User: The target is a Par3/HAL N-terminal domain-containing protein from Protostomia, possibly just one domain of it. The binder is an antibody Fv, numbered sequentially along each chain.

Target: MKVSVRVRGEWLAVPCRDGRQTVRWLGEEALRRYMKLKPSSFLDGRTEKVYQVRKTRGGAIIDGDDIIRNVLDDNEFLSVGTCRAITEKQTRAPP

Starting Fv: VH: EVQLVESGGGLVKPGGSLRLSCAASGFTFSNFYMHWVRQTPEKRLEWVATIDEDGDETYFPDSVKGRFTISRDNAKNSLYLQMNSLRAEDTAVYYCARDEFAGFGDADGGMDVWGQGTTVTVSS VL: DIVMTQTPLSLSVTPGQPASISCKSSQRHLGDWMLLLVNWYLQKPGQSPQLLIYYTSNRESGVPDRFSGSGSGTDFTLKISRVEAEDVGVYYCMQDRLHKLTFGGGTKVEIK

Backbone model:
């Protein structure tokens, strides 16, 4: 099976073979393919992390621990939310 | 029923300003990216502005960037387009449109509901 | 920036006959895993545009199955298998890459 995944304005084809991986793996795979499009200096000492996967139409959030073939159909259209992780260990207590 | 209704169009001189409004009803307005799209007298469709759900991110083509501002008031279910330094080439019918296709910092192009349009004429 | 070129500029079609509209992107090749996706809109006479096809080949709810979209790379096609009187209007393709929405110039479809 194959899905189309949007990451930061780019659409990517992401093969899922038989869909036995998790939705988290799918988001990370999409991010990895996206990062190949960008110059290596784009991160500048930071790492990019997946924080959410949604169906693009309607915006339904998909749990990262779900198995792809159980919650997604072939040719689905998904959006992946990413953020940059801070590389220095600076912590703040919650309020 | 889902509806979008534009208002505020009219005749304005070059260099003038105009503010368009779009009233939304029949859906949860704050869940959707919104667009302004205009149709020129030559019948070309041109994207004009995009705003995210909360109003934090906005996008414009170079042709209007710096002259137009998009905003929304989610409490009033209303979308606005402030147009400054108007030019003859801004003459068009202006549509507001809902984008059902949510993205992380990206809304793009599944404009599933359009208003009826409001006409802006920029002429001496 | 990306330019979307539609052909033909107009079509005059006998009712019940097929119609085909082409939309080509100026985007250079994207590599094997990158996609360009195109939406199609119909503007009937005196009406606002309406979404017809999204993500190249998906029909919007309520769109008859005589409409089909296809394409890959930079070349996209909208087909109407049997044109009916209600299909008259101007058809626009649109691409949505990189926060920029770009419409094609439109194709007018008429019944002869």
């Amino acid at each position: 099976m194959k899905v189309s995944v949007r990451v930061r304005g780019e659409w990517l084809a992401v093969p899922c073979r038989d869909g036995r991986q998790t939705v988290r793996w799918l988001g990370e795979e999409a991010l990895r393919r996206y990062m190949k499009l960008k110059p290596s200096s784009f991160l500048d000492g930071r790492t990019e992390k997946v924080y959410q996967v949604r169906k693009t139409r309607g915006g339904a959030i998909i749990d990262g621990d779900d198995i792809i073939r159980n919650v997604l159909d072939d040719n689905e259209f998904l959006s992946v939310g990413t953020c940059r992780a801070i590389t220095e260990k600076q912590t703040r207590a919650p309020p | 029923e889902v509806q979008l209704v534009e208002s505020g169009g009219g005749l304005v001189k070059p260099g003038g300003s105009l503010r368009l409004s779009c009233a939304a009803s029949g859906f949860t307005f704050s869940n959707f990216y919104m667009h302004w799209v205009r149709q020129t007298p030559e019948k070309r469709l041109e994207w004009v502005a995009t705003i995210d759900e909360d109003g934090d991110e906005t996008y414009f083509p170079d042709s209007v960037k710096g002259r137009f501002t998009i905003s929304r008031d989610n409490a009033k279910n209303s979308l606005y387009l402030q147009m400054n330094s108007l030019r003859a080439e801004d003459t068009a019918v202006y549509y507001c449109a809902r984008d059902e296709f949510a993205g992380f910092g990206d809304a793009d192009g599944g404009m599933d509901v359009w208003g009826q349009g409001t006409t802006v004429t920029v002429s001496s | 920036d990306i330019v979307m070129t539609q052909t033909p500029l107009s079509l005059s079609v006998t009712p019940g006959q097929p119609a085909s509209i082409s939309c080509k992107s100026s985007q250079r090749h994207l590599g094997d895993w990158m996609l360009l996706l195109v939406n199609w809109y119909l503007q009937k006479p005196g009406q606002s545009p309406q979404l017809l096809i999204y993500y190249t080949s998906n029909r919007e709810s309520g769109v008859p199955d005589r409409f089909s979209g296809s394409g890959s790379g930079t070349d996209f096609t909208l087909k109407i298998s049997r044109v009916e009187a209600e299909d008259v209007g101007v058809y626009y393709c649109m691409q949505d890459r990189l926060h920029k929405l770009t419409f094609g110039g439109g194709t007018k479809v008429e019944i002869k």

What is the site like?

Reply: It is largely a strand surface, with aromatic W11 and F77, basic R6 and R54, and neighbouring loops and helices carrying R57, R33 and K36. Every structure and outcome here is a prediction, with no measured affinity behind it. Binder residues are marked heavy or light; the others belong to the target.

User: What does heavy F to Y at position 104 do?

Reply: It ranks about level with the start, which remains the parent, the design that each round builds on. Either ring in this CDR-H3 position lies against Y51, Q52, R54 and S79 through G81. The added hydroxyl hydrogen-bonds to Q52 without evident benefit.

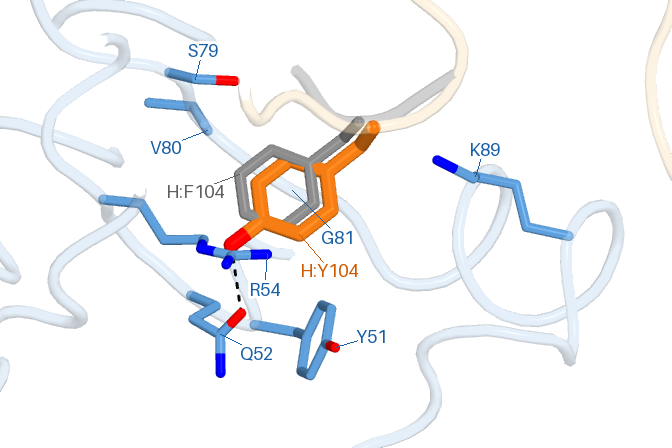
Heavy F to Y at position 104 near Y51, Q52 and R54, with the old side chain gray, the new orange and target residues blue. Only one of the repeated predictions is pictured each time, with dashes for its possible hydrogen bonds; the description keeps to bonds found in a majority of the models.

User: And light L to I at position 35?

Reply: Computed binding goes up, and this becomes the parent. The CDR-L1 residue keeps its backbone hydrogen bond with W11 and its contacts with S4, W11 and L12, losing A13. Beta-branching may suit this strand-like pairing, though the contacts show no clear gain.

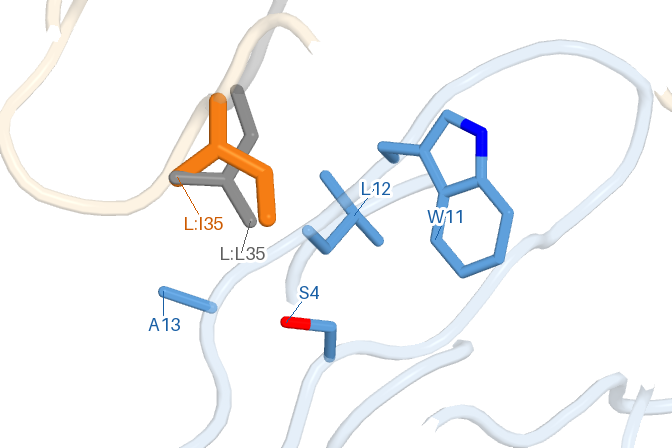
Light L to I at position 35, beside S4, W11, L12 and A13.

User: Light D to V at position 96?

Reply: It ranks better and is carried forward. This CDR-L3 residue gives up a salt bridge to R6 and only grazes W11, while the backbones of heavy F101 and G103 gain hydrogen bonds to R6. Removing the aspartate may free that arginine to engage CDR-H3 differently.

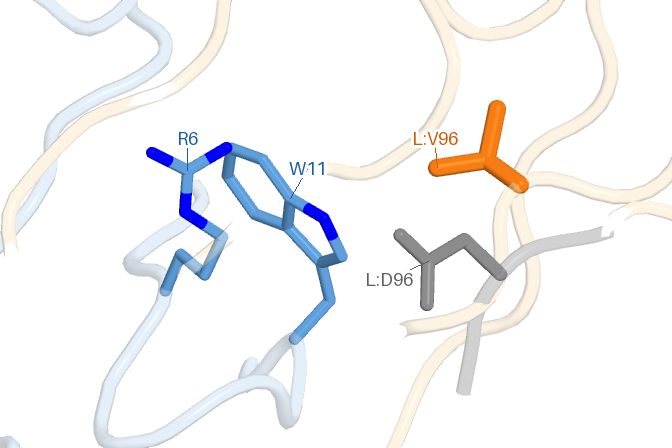
Light D to V at position 96, with R6 and W11.

User: What about light W to E at position 33, Y to G at position 55 and L to Q at position 98 together?

Reply: They rank far below the parent. Light E33 forms a salt bridge with R33 but leaves K36, and light Q98 loses G9. Light G55 lacks the ring that covered W11, T56 and F77. Lost nonpolar contact probably outweighs the new charge pair, but no mutation is isolated.

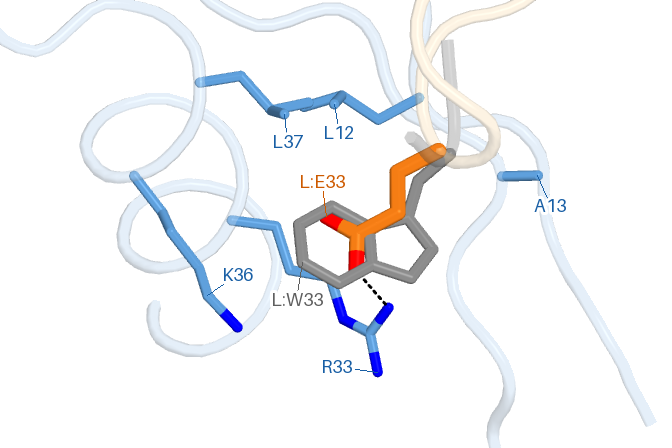
Light W to E at position 33, near A13, R33 and K36.

User: Heavy F to V at position 101?

Reply: Computed binding drops sharply. Phenylalanine rests against R57 while its backbone hydrogen-bonds to R6; valine does neither and meets T56. Heavy D106 also loses packing against R6 and R8, suggesting that the ring helps position CDR-H3.

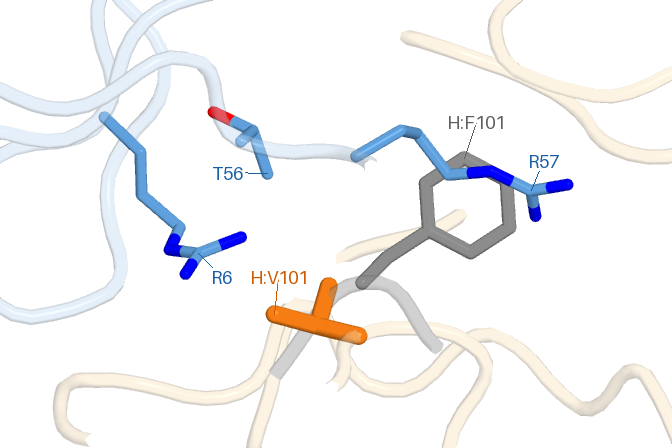
Heavy F to V at position 101, with R6, T56 and R57.

User: And heavy F to G at position 101?

Reply: This ranks lower than the parent. Glycine merely brushes T56, and the same R6 and R57 contacts vanish. Valine's branching therefore seems unlikely to be the whole explanation for the previous round.

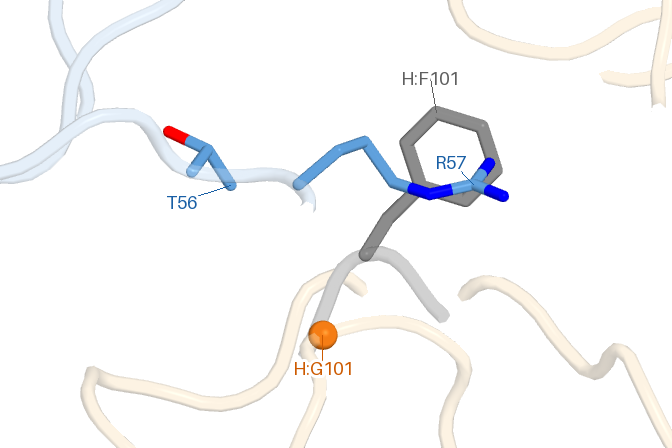
Heavy F to G at position 101, beside T56 and R57.

User: Light G to A at position 31?

Reply: The ranking hardly moves, so the parent stays. Both residues only skim target L37, leaving the methyl little to do. The backbone bond from heavy E100 to G58 disappears, apparently at little cost.

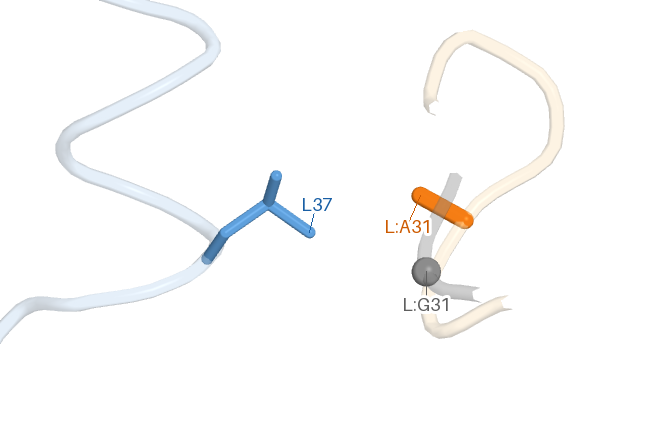
Light G to A at position 31, near target L37.

User: How about heavy F to H at position 101, heavy D to Y at position 106 and light W to F at position 33?

Reply: Computed binding is about unchanged, and the set is not kept. Heavy H101 preserves the R6 and R57 contacts and adds hydrogen bonds to T56 and R57. Heavy Y106 loses the R6 salt bridge, while light F33 still lies along R33 and K36. Gains and losses may cancel.

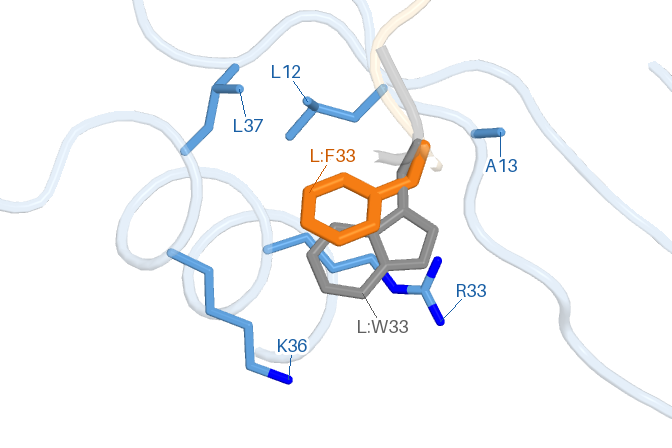
Light W to F at position 33, with L12, R33 and K36.

User: Heavy D to E at position 106, with light L to W at position 37 and L to I at position 98?

Reply: The combination ranks worse. Heavy E106 still touches R6, R8 and G9 but lacks the salt bridge. Light W37 keeps W11 and F77, light I98 keeps G9, and light W33 loses R33. Either loss could contribute.

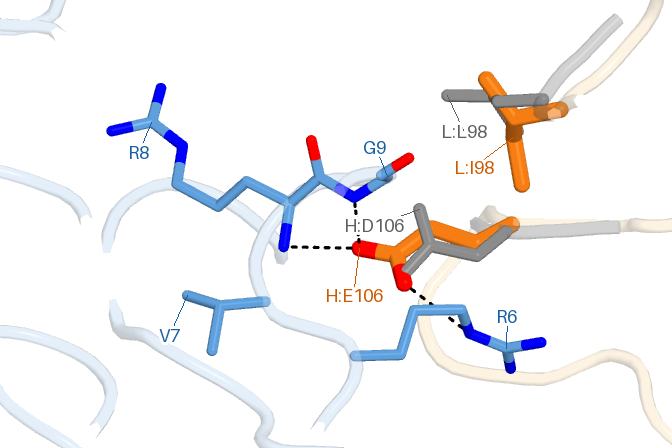
Heavy D to E at position 106 and light L to I at position 98, around R6, R8 and G9.

User: Heavy N to F at position 31, heavy D to E at position 106 and light W to Y at position 33?

Reply: This ranks higher, and all three enter the parent. Here heavy E106 keeps the R6 salt bridge and G9 hydrogen bond, adding bonds to R6 and the backbone of R8. Light Y33 retains A13 and R33 but loses K36. Heavy position 31 makes no lasting contact before or after. The glutamate's network is a plausible cause, but the previous round also had that mutation, so context seems to matter.

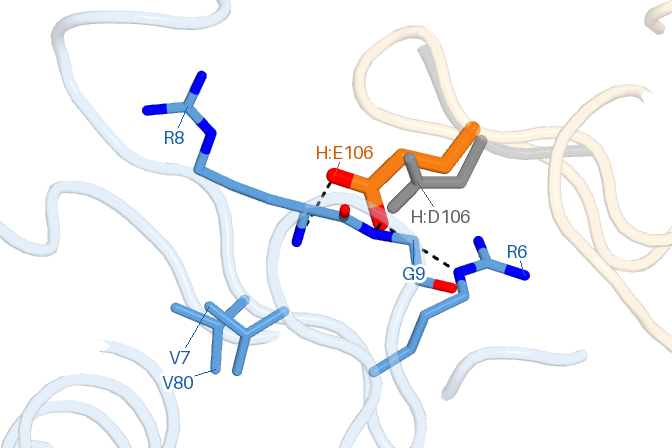
Heavy D to E at position 106, beside R6, R8 and G9.

User: What does heavy F to V at position 101 do in this parent?

Reply: Computed binding goes down. Valine again gives up R6 and R57, and heavy E106 loses its added bonds to R6 and R8, consistent with the ring supporting the loop.

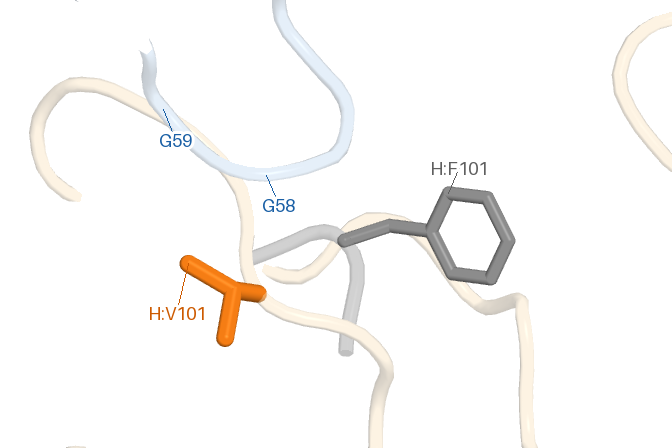
Heavy F to V at position 101 near G58 and G59, with the old binder overlaid on the new pose.

User: Heavy F to L at position 104, heavy D to Q at position 108 and light I to Q at position 35?

Reply: That variant ranks far worse. Heavy L104 no longer reaches Y51 or Q52. Heavy Q108 trades an R6 salt bridge for a hydrogen bond and loses its bond to W11. Light Q35 bonds to S4 but puts a polar group beside W11 and L12. Any of these could be costly.

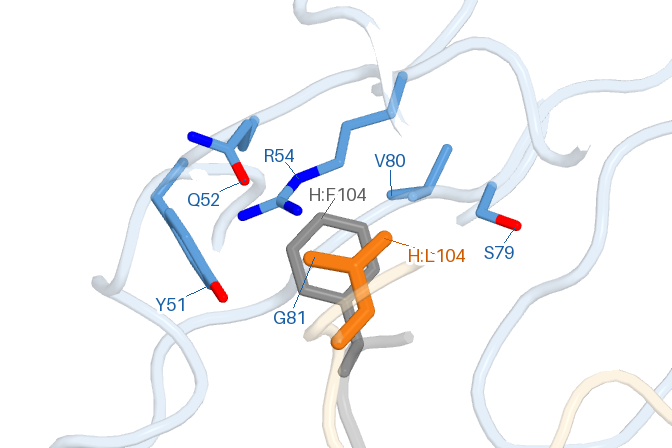
Heavy F to L at position 104, among Y51, Q52, R54 and S79.

User: In the heavy chain, E to H at position 57, F to Y at position 101 and G to E at position 103?

Reply: Together they rank lower, and the pose shifts. Heavy E103 forms a salt bridge with R54, which glycine only grazed, but heavy Y101 leaves R6 and R57 for R92, and heavy E106 loses its R6 bridge. Heavy position 57 stays marginal near K89. The new charge pair apparently fails to offset the rearrangement.

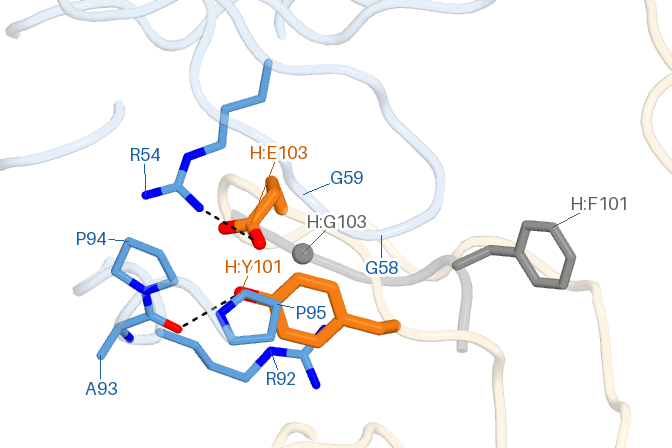
Heavy F to Y at position 101 and G to E at position 103 near R54 and R92, with the old binder overlaid on the new pose.

User: Heavy F to Q at position 101?

Reply: It ranks worse than the parent. Glutamine loses R6 and R57 and scarcely reaches T56, while heavy D108 loses its bond to W11. A flexible polar chain seems a poor substitute for the ring.

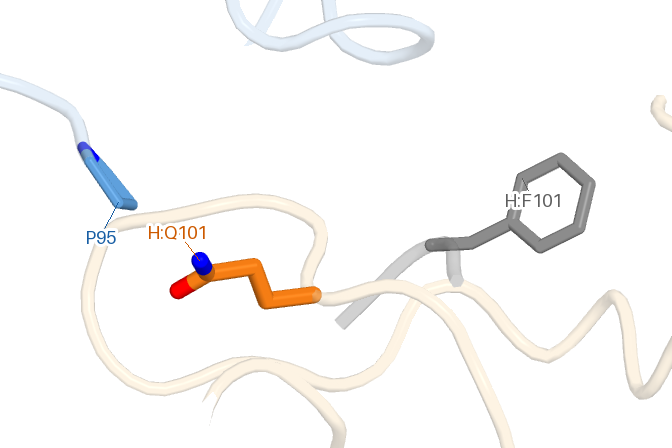
Heavy F to Q at position 101 near P95, with the old binder overlaid on the new pose.

User: Light I to V at position 35?

Reply: Computed binding holds steady, and isoleucine stays. Valine preserves the W11 backbone bond and the W11 and L12 contacts, adding A13. That fits a preference for beta-branching here.

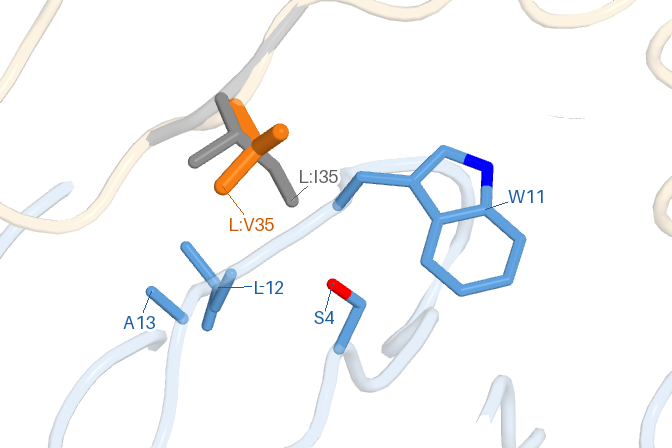
Light I to V at position 35, with S4, W11, L12 and A13.

User: Light L to H at position 98?

Reply: It roughly ties with the parent, which is retained. Leucine sits against G9 and histidine touches it only faintly, so this contact probably contributes little.

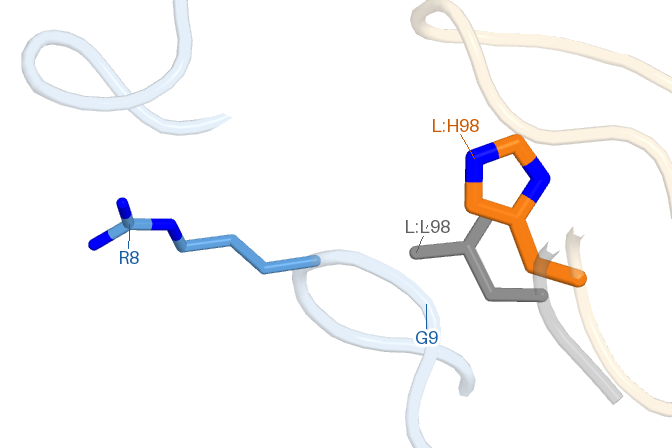
Light L to H at position 98, near R8 and G9.

User: Which design ranks best overall?

Reply: The parent from the tenth round, which ranks far above the start. It carries heavy F31 and E106 with light Y33, I35 and V96.

Its sequence: VH: EVQLVESGGGLVKPGGSLRLSCAASGFTFSFFYMHWVRQTPEKRLEWVATIDEDGDETYFPDSVKGRFTISRDNAKNSLYLQMNSLRAEDTAVYYCARDEFAGFGEADGGMDVWGQGTTVTVSS VL: DIVMTQTPLSLSVTPGQPASISCKSSQRHLGDYMILLVNWYLQKPGQSPQLLIYYTSNRESGVPDRFSGSGSGTDFTLKISRVEAEDVGVYYCMQVRLHKLTFGGGTKVEIK

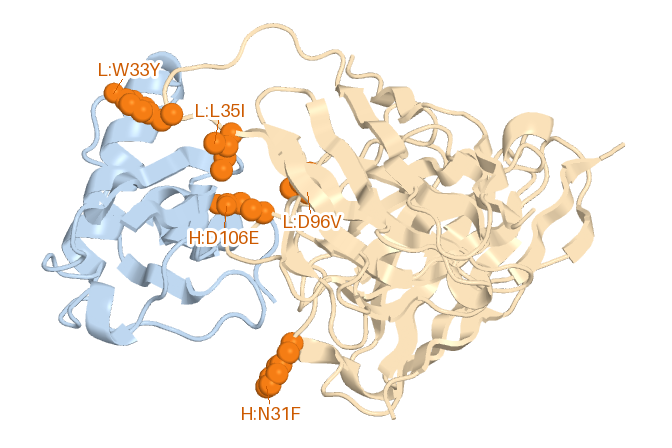
The final complex, with the target pale blue, the binder pale orange and side chains that differ from the start as orange spheres.

User: So what does this target want from a binder?

Reply: The predictions favor acidic side chains facing its basic ones: heavy E106 and D108 at R6, heavy E100 and light E60 at R57, and heavy D52 and E53 at K89, though none is tested alone. An extra salt bridge need not help, since valine outranks aspartate at light 96.

They also favor rings in CDR-H3: phenylalanine at heavy 101 against R57, with histidine tolerated in one combination, and phenylalanine or tyrosine at heavy 104. Around W11, they favor isoleucine or valine at light 35, with light L37 and Y55 covering W11 and F77, and an aromatic at light 33 beside R33.

They disfavor valine, glycine or glutamine at heavy 101, and combinations that strip rings from the interface, even when new polar contacts appear.